The target is a STAS domain-containing protein from Polaromonas sp.

Target sequence: MTEAMTNAAPEALIFPDTVTHNEASGCLDLLRSGAQSWQGNDVRIDASALNKFDSSALAVLLQIKREVQSLGKNLTILGLPKQLQELANLYGIQSVLEN

Starting antibody Fv, numbered sequentially along each chain: VH: QVQLQQPGAEVVKPGASVRLSCKASGYGYGINAMNWVKQRPGQGLEWIGNIITIVDKTNHNEKFKSKATLTADTSSSTAYMQLSSLTSDDSAVYYCARGDMDLFAFDYWGQGTTLTVSS VL: DVQMTQSPASLSVSVGETVTITCRASENINNYLAWYQQKQGKSPQLLVYAASNLAAGVPSRFSGSGSGTQYSLKINSLQSEDFGSYYCQHTKVRSPTFGSGTKLEIK

The two are predicted to dock like this:
């Protein structure tokens, strides 16, 4: 594993560290562009940097999942913060994010 | 601002069905549920059920599971509740109310639709 | 489902007095509790969420407190516009439950 391998297509799209109602639109635009240009059928989003959020972060993730599916691709979300997963569980939507 | 618009009144005959509407506007991003609440004259508030429109998921108070059918049309930002097999016990004001996921509370309410079931 | 027992059912008080309304849950609800005000002929309005947080625009004379199974709404220095009905609510998204209400009347 070397720096030369990091010049390949990214292994995941990066979910920003802060996504509240103020950032949601820009975050979705960024992820949408990344999903549209993604090479292959299995789009990956790394959310491990996310540490400041409200339910808008879940709304962005659900929307991008639908857009990826409409492209005929699959979405995998990695590194969701436990607090965001707990919020999704309280609303009963955690299983949608995992698929 | 968030607004929930409901028709003011509906008059229907016993045995019929009615579909009540709740049009939402002024929403930002976020996950919300549209809740329906019954209030008979001089009585308290009774939760009927909700729909989480972004995932098309419904929840019902067991008492109303066979009485109320909850749907939504995301293209028009409108939630619907159909009440079936109407009786005089169904005469009430019906509110829609937004359940905010970040507050865990009903932060905006419609003005209510007064349903009268009369022969 | 969680049962919410609200007391008193009605209260007759004067402007300027301090009022406390209580709500008891049949099980621990972990501060998932809201308070609503309903003036006669109007729809309810949110006063308090998560047991103790005032909703936007709510006067500071209102306060919520409690934990576990016991919760209270306090109104300091009651104003004439505060008369009406008050409801607590366990705010679980999949099965929210209202208390029976408290009617606050002018003495």
């Amino acid at each position: 594993m070397t720096e030369a391998m990091t010049n390949a297509a990214p292994e995941a799209l990066i979910f920003p560290d802060t996504v509240t109602h103020n950032e949601a639109s820009g975050c979705l635009d960024l992820l949408r562009s990344g999903a549209q240009s993604w090479q292959g059928n299995d789009v990956r989003i790394d959310a491990s940097a996310l540490n400041k959020f409200d339910s808008s972060a879940l709304a962005v993730l659900l929307q991008i999942k639908r857009e990826v599916q409409s492209l005929g691709k699959n979405l995998t979300i990695l590194g969701l913060p436990k607090q965001l997963q707990e919020l999704a569980n309280l609303y009963g939507i955690q299983s949608v994010l995992e698929n | 601002q968030v607004q929930l618009q409901q028709p003011g009144a509906e008059v229907v005959k016993p045995g019929a069905s009615v579909r009540l509407s709740c049009k939402a506007s002024g929403y930002g991003y976020g996950i919300n549920a549209m809740n329906w609440v019954k209030q008979r004259p001089g009585q308290g508030l009774e939760w009927i059920g909700n729909i989480i429109t972004i995932v098309d998921k419904t929840n019902h108070n067991e008492k109303f599971k066979s009485k109320a059918t909850l749907t939504a049309d995301t293209s028009s930002s409108t939630a619907y509740m159909q009440l079936s097999s109407l009786t005089s016990d169904d005469s009430a004001v019906y509110y829609c109310a937004r359940g905010d996921m970040d507050l865990f509370a009903f932060d905006y309410w419609g003005q209510g639709t007064t349903l009268t079931v009369s022969s | 489902d969680v049962q919410m027992t609200q007391s008193p059912a009605s209260l007759s008080v004067s402007v300027g007095e301090t009022v406390t309304i209580t709500c008891r849950a049949s099980e621990n609800i972990n501060n998932y509790l809201a308070w609503y005000q309903q003036k006669q002929g109007k729809s309810p309005q949110l006063l308090v969420y998560a047991a103790s947080n005032l909703a936007a625009g709510v006067p500071s004379r209102f306060s919520g407190s409690g934990s576990g199974t016991q919760y209270s709404l306090k109104i300091n220095s009651l104003q004439s516009e505060d008369f009406g009905s008050y409801y607590c609510q366990h705010t679980k998204v999949r099965s929210p439950t209202f208390g029976s209400g408290t009617k606050l009347e002018i003495k």

All structures and outcomes here are computational predictions, with no assay behind them.

The first design makes VH Y29R+I31L+I54L+M101F. VH Tyr29 starts against target Ala24, Ser25 and Leu28, while VH Ile31, Ile54 and Met101 cover a largely hydrophobic patch including target Leu58, Leu62, Leu87 and Tyr91. The predicted outcome is an improvement, and this becomes the best design so far. VH Arg29 moves to target His21, both leucines meet Ala59 and Leu62, and VH Phe101 concentrates on Tyr91. The patch may suit these shapes better, but no single mutation can be credited.

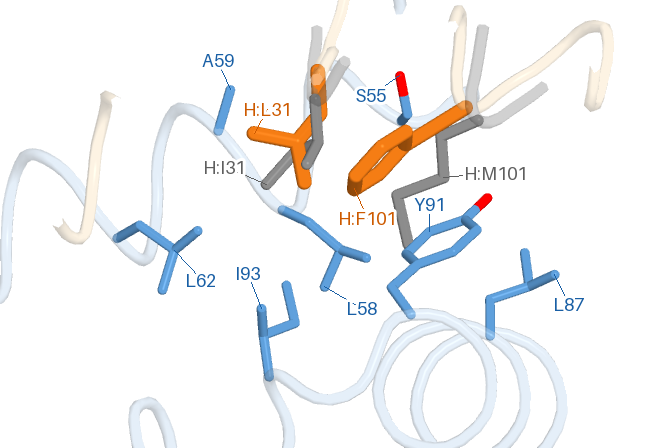
VH I31L+M101F near target Leu58, Leu62 and Tyr91, with old side chains gray, new ones orange and target residues blue. The close-ups each come from a single predicted structure, whose polar contacts are dashed; the discussion ignores those that don't recur across predictions.

VH R29L+L31T+L54T+K57L replaces the contact with target His21, both leucines on Ala59 and Leu62, and a lysine beside Gly92. Predicted affinity is far lower. The complex cannot be placed reliably, perhaps because small, polar threonines cover the hydrophobic patch poorly.

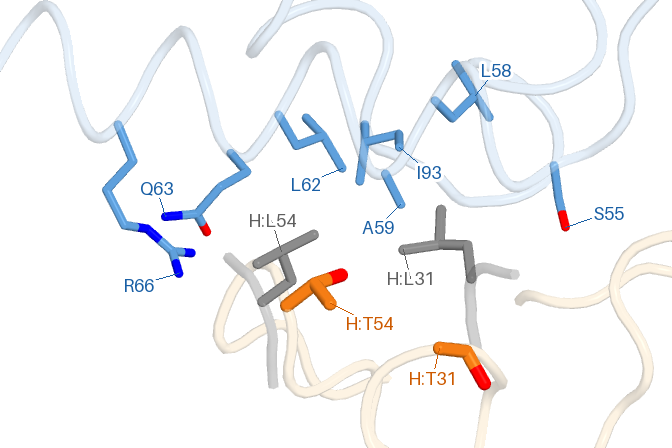
VH L31T+L54T near target Ala59, Leu62 and Arg66.

VH R29E+L54F+V55P+F101W changes residues touching target His21, Ala59, Leu62, Val96 and Tyr91. Modelled binding deteriorates sharply against the best design so far. No dependable pose emerges to explain it, though larger rings could crowd the interface and proline could distort CDR-H2.

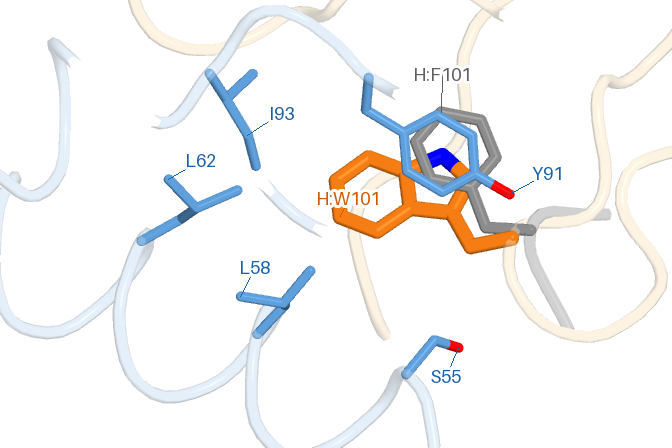
VH F101W near target Leu58, Tyr91 and Ile93.

VH D102N+F104V alters CDR-H3, where VH Asp102 hydrogen-bonds to target Ser55 near the like-charged Asp54, and VH Phe104 rests on target Leu90 and Tyr91. The expected effect is much weaker binding. VH Asn102 keeps the hydrogen bonds, but VH Val104 only grazes Tyr91. Lost ring packing is a plausible cause, although the aspartate's charge may also matter.

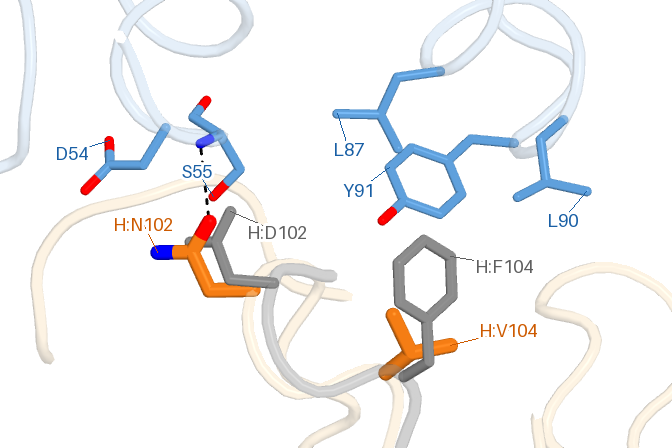
VH D102N+F104V near target Asp54, Ser55, Leu90 and Tyr91.

VH N32Y and VL K92G together replace two residues with no steady target contact. The binder is predicted to hold just as tightly, and the pair is not kept. VH Tyr32 brushes target His21, and VL Gly92 brushes Leu90 and Tyr91. Neighboring CDR-H1 residues gain hydrogen bonds to His21 and Ser25 without evident benefit.

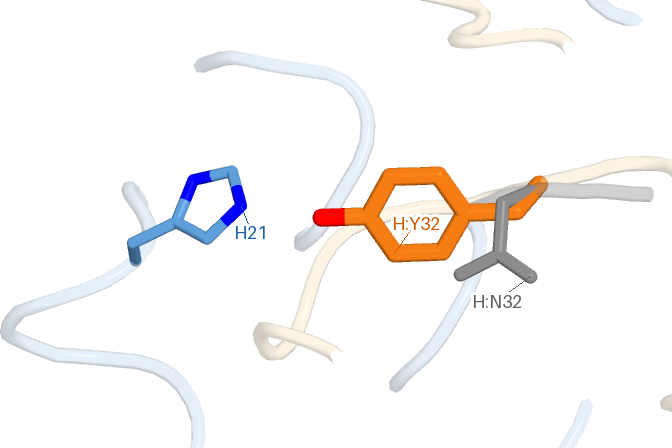
VH N32Y beside target His21.

The next design combines VH R29K+G30D+L54S with VL Y32N. The old residues touch, respectively, target His21, the edge of Ser55 and Ser56, the helix from Ala59 to Arg66, and Leu90. The variant shows a large predicted loss of affinity. Its pose is uncertain, but serine and asparagine probably give up useful hydrophobic packing.

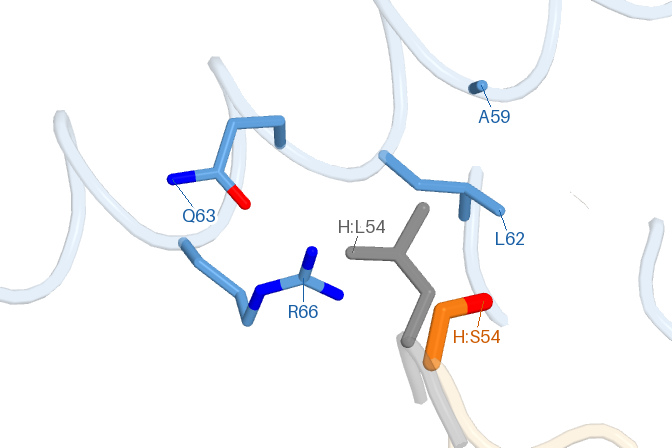
VH L54S near target Ala59, Leu62 and Arg66.

VH F104H with VL K92G changes the ring on target Leu90 and Tyr91 and a lysine with no steady contact. The computed outcome is an improvement, and both mutations are carried forward. VH His104 both packs against and hydrogen-bonds to Tyr91, and VH Arg29 gains a hydrogen bond to His21, though VH Phe101 loses its backbone bond to Tyr91. A polar ring plausibly suits tyrosine, which offers both an aromatic face and a hydroxyl. VL K92G brought no gain in its earlier pairing, which points toward the histidine without isolating it.

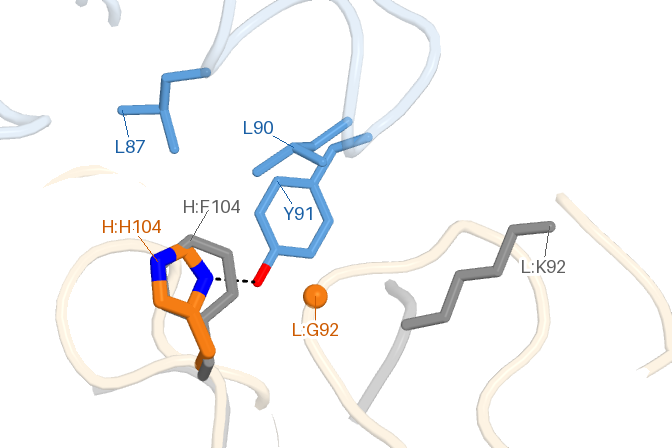
VH F104H and VL K92G near target Leu87, Leu90 and Tyr91.

VH N32Y is now tried alone, again replacing an asparagine with no steady contact. Predicted affinity is about the same, so the asparagine stays. The tyrosine finds no lasting partner, and VH Arg29 trades its hydrogen bond to target His21 for one to Ser25. This position seems peripheral.

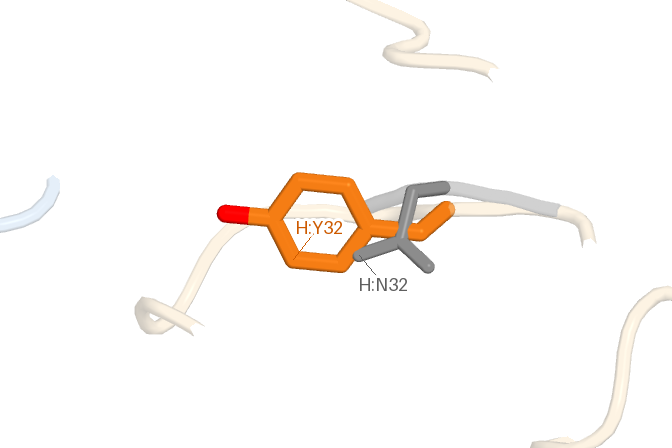
VH N32Y, with no target residue close enough to be drawn.

VH V55A trims a CDR-H2 side chain lying on target Leu62 and Val96. Modelled binding improves, giving a new best design so far. The alanine keeps both contacts and adds target Ile93, while VH Ile52 reaches Tyr91 and VH Lys57 reaches Ile93. A few contacts go, including a backbone bond to Arg66, but the smaller residue probably lets the loop settle closer to the hydrophobic surface.

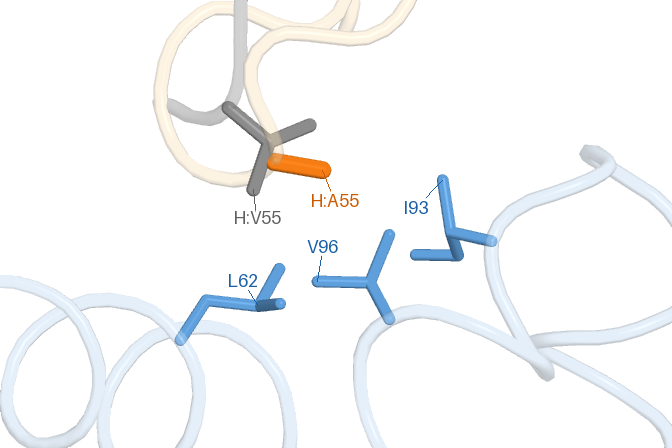
VH V55A among target Leu62, Ile93 and Val96.

In VH L31P+I52W, the outgoing leucine bonds through its backbone to target Ser55 and contacts Leu58, Ala59 and Leu62, while the isoleucine sits on Tyr91 and Ile93. Binding is expected to become far weaker. There is no trustworthy pose, but proline lacks a backbone NH and constrains the loop, and tryptophan may be too large.

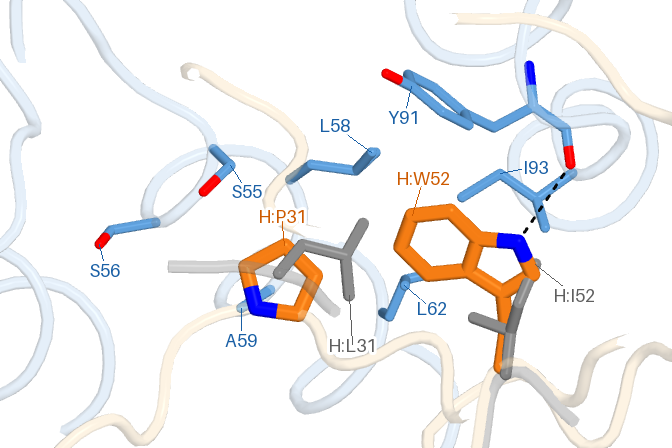
VH L31P+I52W near target Ser55, Leu62, Tyr91 and Ile93.

VH R29Y with VL R94Q replaces two arginines, the first hydrogen-bonded to target His21, the second lying on Tyr91 and Gly92 and bonded backbone to backbone with Leu90. In the prediction, the binder holds less tightly. VH Tyr29 shifts to Ala24 and Ser25, while VL Gln94 keeps similar contacts. Losing His21 may be the cost, as may the CDR-H2 packing that disappears from Tyr91 and Ile93.

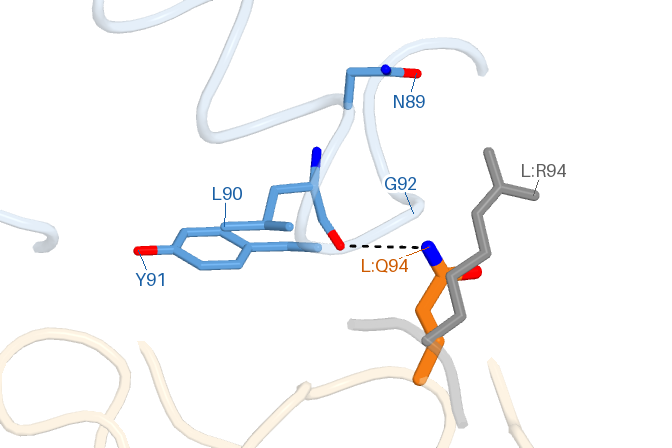
VL R94Q near target Leu90, Tyr91 and Gly92.

VH L31R+L54F+A55F with VL V93K changes three residues around target Leu62 and a valine that skims Leu90 and Tyr91. The result is a large loss of predicted affinity. VH Arg31 and Phe54 both miss Leu62, the backbone bond to Ser55 goes, and VH Arg29 leaves His21. VH Phe55 does reach Leu58, Leu62 and Ile93, and VL Lys93 scarcely meets Leu90. Added bulk and charge probably displace the loops.

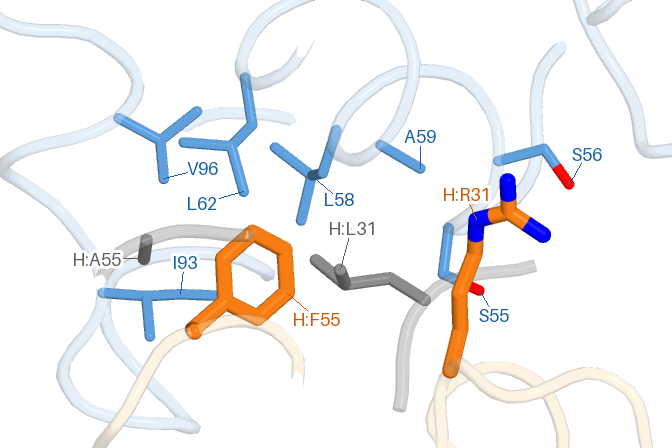
VH L31R+A55F near target Ser55, Ala59, Leu62 and Ile93.

VH F101V alone removes a ring that lies against target Tyr91. The predicted outcome is a decline. Valine touches Ser55 and Leu87 as well as Tyr91, and VH Gly30 loses its backbone bond to target Ser56. The wider spread of contacts apparently cannot replace aromatic packing.

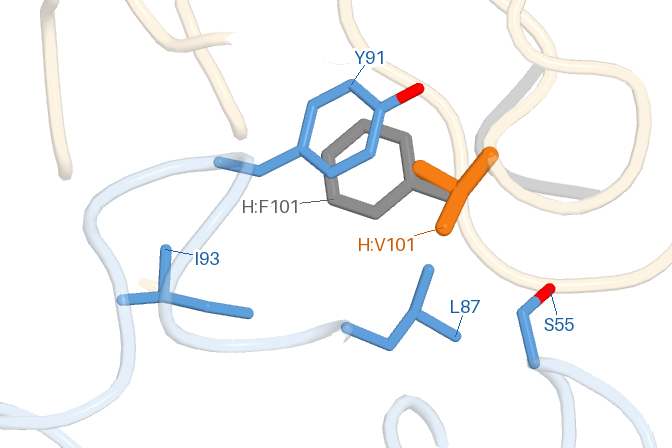
VH F101V near target Ser55, Leu87 and Tyr91.

VH R29Y+L54I+A55V restores three starting residues at positions touching target His21, Ala59, Leu62, Ile93 and Val96, and VL R94L replaces the arginine bonded to Leu90. Computed affinity is far lower. VH Ile54 gains a backbone bond to Arg66, but the bonds to His21 and Leu90 vanish, and VH Val55 and Lys57 both miss Ile93. Undoing the closer fit of VH Ala55 probably contributes.

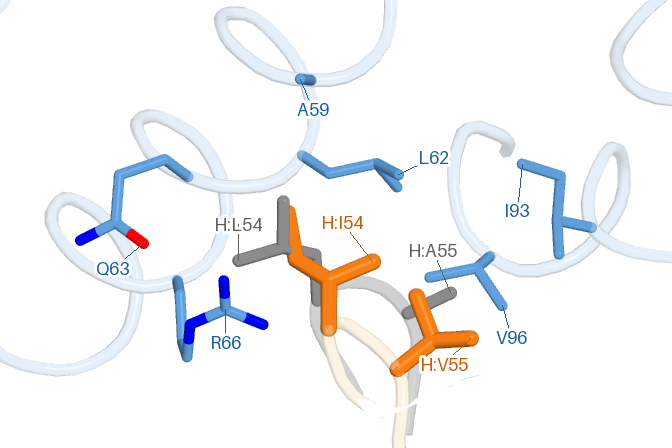
VH L54I+A55V near target Leu62, Arg66, Ile93 and Val96.

VH N59R with VL G92A changes two residues that lightly touch target Tyr91, the glycine also skimming Leu90. Modelled binding holds steady, and neither mutation is kept. VH Arg59 hydrogen-bonds to the backbone of target Tyr91 and Gly92, while VL Ala92 remains marginal. VH Ile52 and VL Arg94 lose their packing on Tyr91, and the latter its bond to Leu90, so gains and losses may cancel.

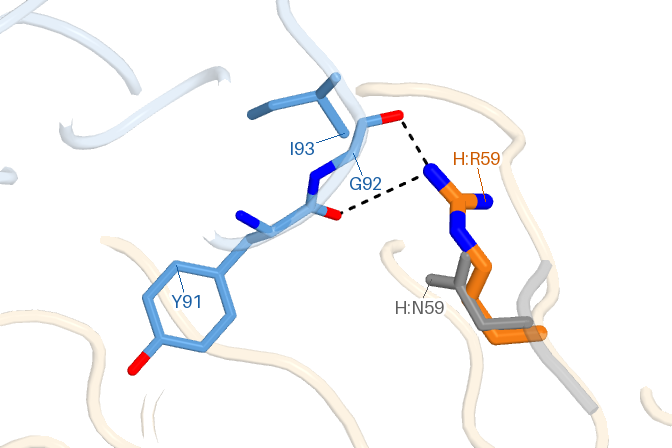
VH N59R near target Tyr91, Gly92 and Ile93.

The best design overall carries VH Y29R+I31L+I54L+V55A+M101F+F104H and VL K92G. It is predicted to bind far better than the start, with a confidently modelled interface.

Final sequence: VH: QVQLQQPGAEVVKPGASVRLSCKASGYGRGLNAMNWVKQRPGQGLEWIGNIITLADKTNHNEKFKSKATLTADTSSSTAYMQLSSLTSDDSAVYYCARGDFDLHAFDYWGQGTTLTVSS VL: DVQMTQSPASLSVSVGETVTITCRASENINNYLAWYQQKQGKSPQLLVYAASNLAAGVPSRFSGSGSGTQYSLKINSLQSEDFGSYYCQHTGVRSPTFGSGTKLEIK

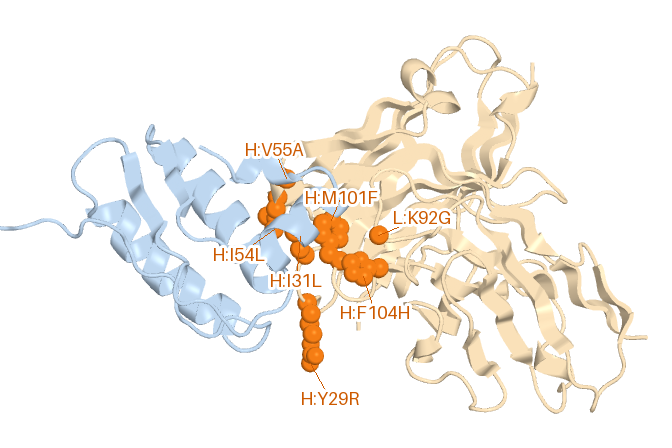
The final complex, target pale blue and binder pale orange, with side chains that differ from the start as orange spheres.

The predictions favor a binder that covers the target's hydrophobic helical surface and surrounds Tyr91. Around target Ala59, Leu62 and Ile93, they favor aliphatic side chains: leucines at VH 31 and 54, isoleucine at VH 52 and a small alanine at VH 55. Against Tyr91 they favor rings, with phenylalanine at VH 101 and a hydrogen-bonding histidine at VH 104. The best design also pairs VH Asp102 with target Ser55, VH Arg29 with His21, and VL Tyr32 and Arg94 with Leu90, though none of these is tested alone.

The clearest things to avoid are valines at VH 55 and 101. Designs that shrink VH 104, or put polar residues, prolines or large rings on the aliphatic patch, also fare poorly, always with several mutations at once. Extra hydrogen bonds at the rim bring no predicted gain when existing contacts are given up to make them.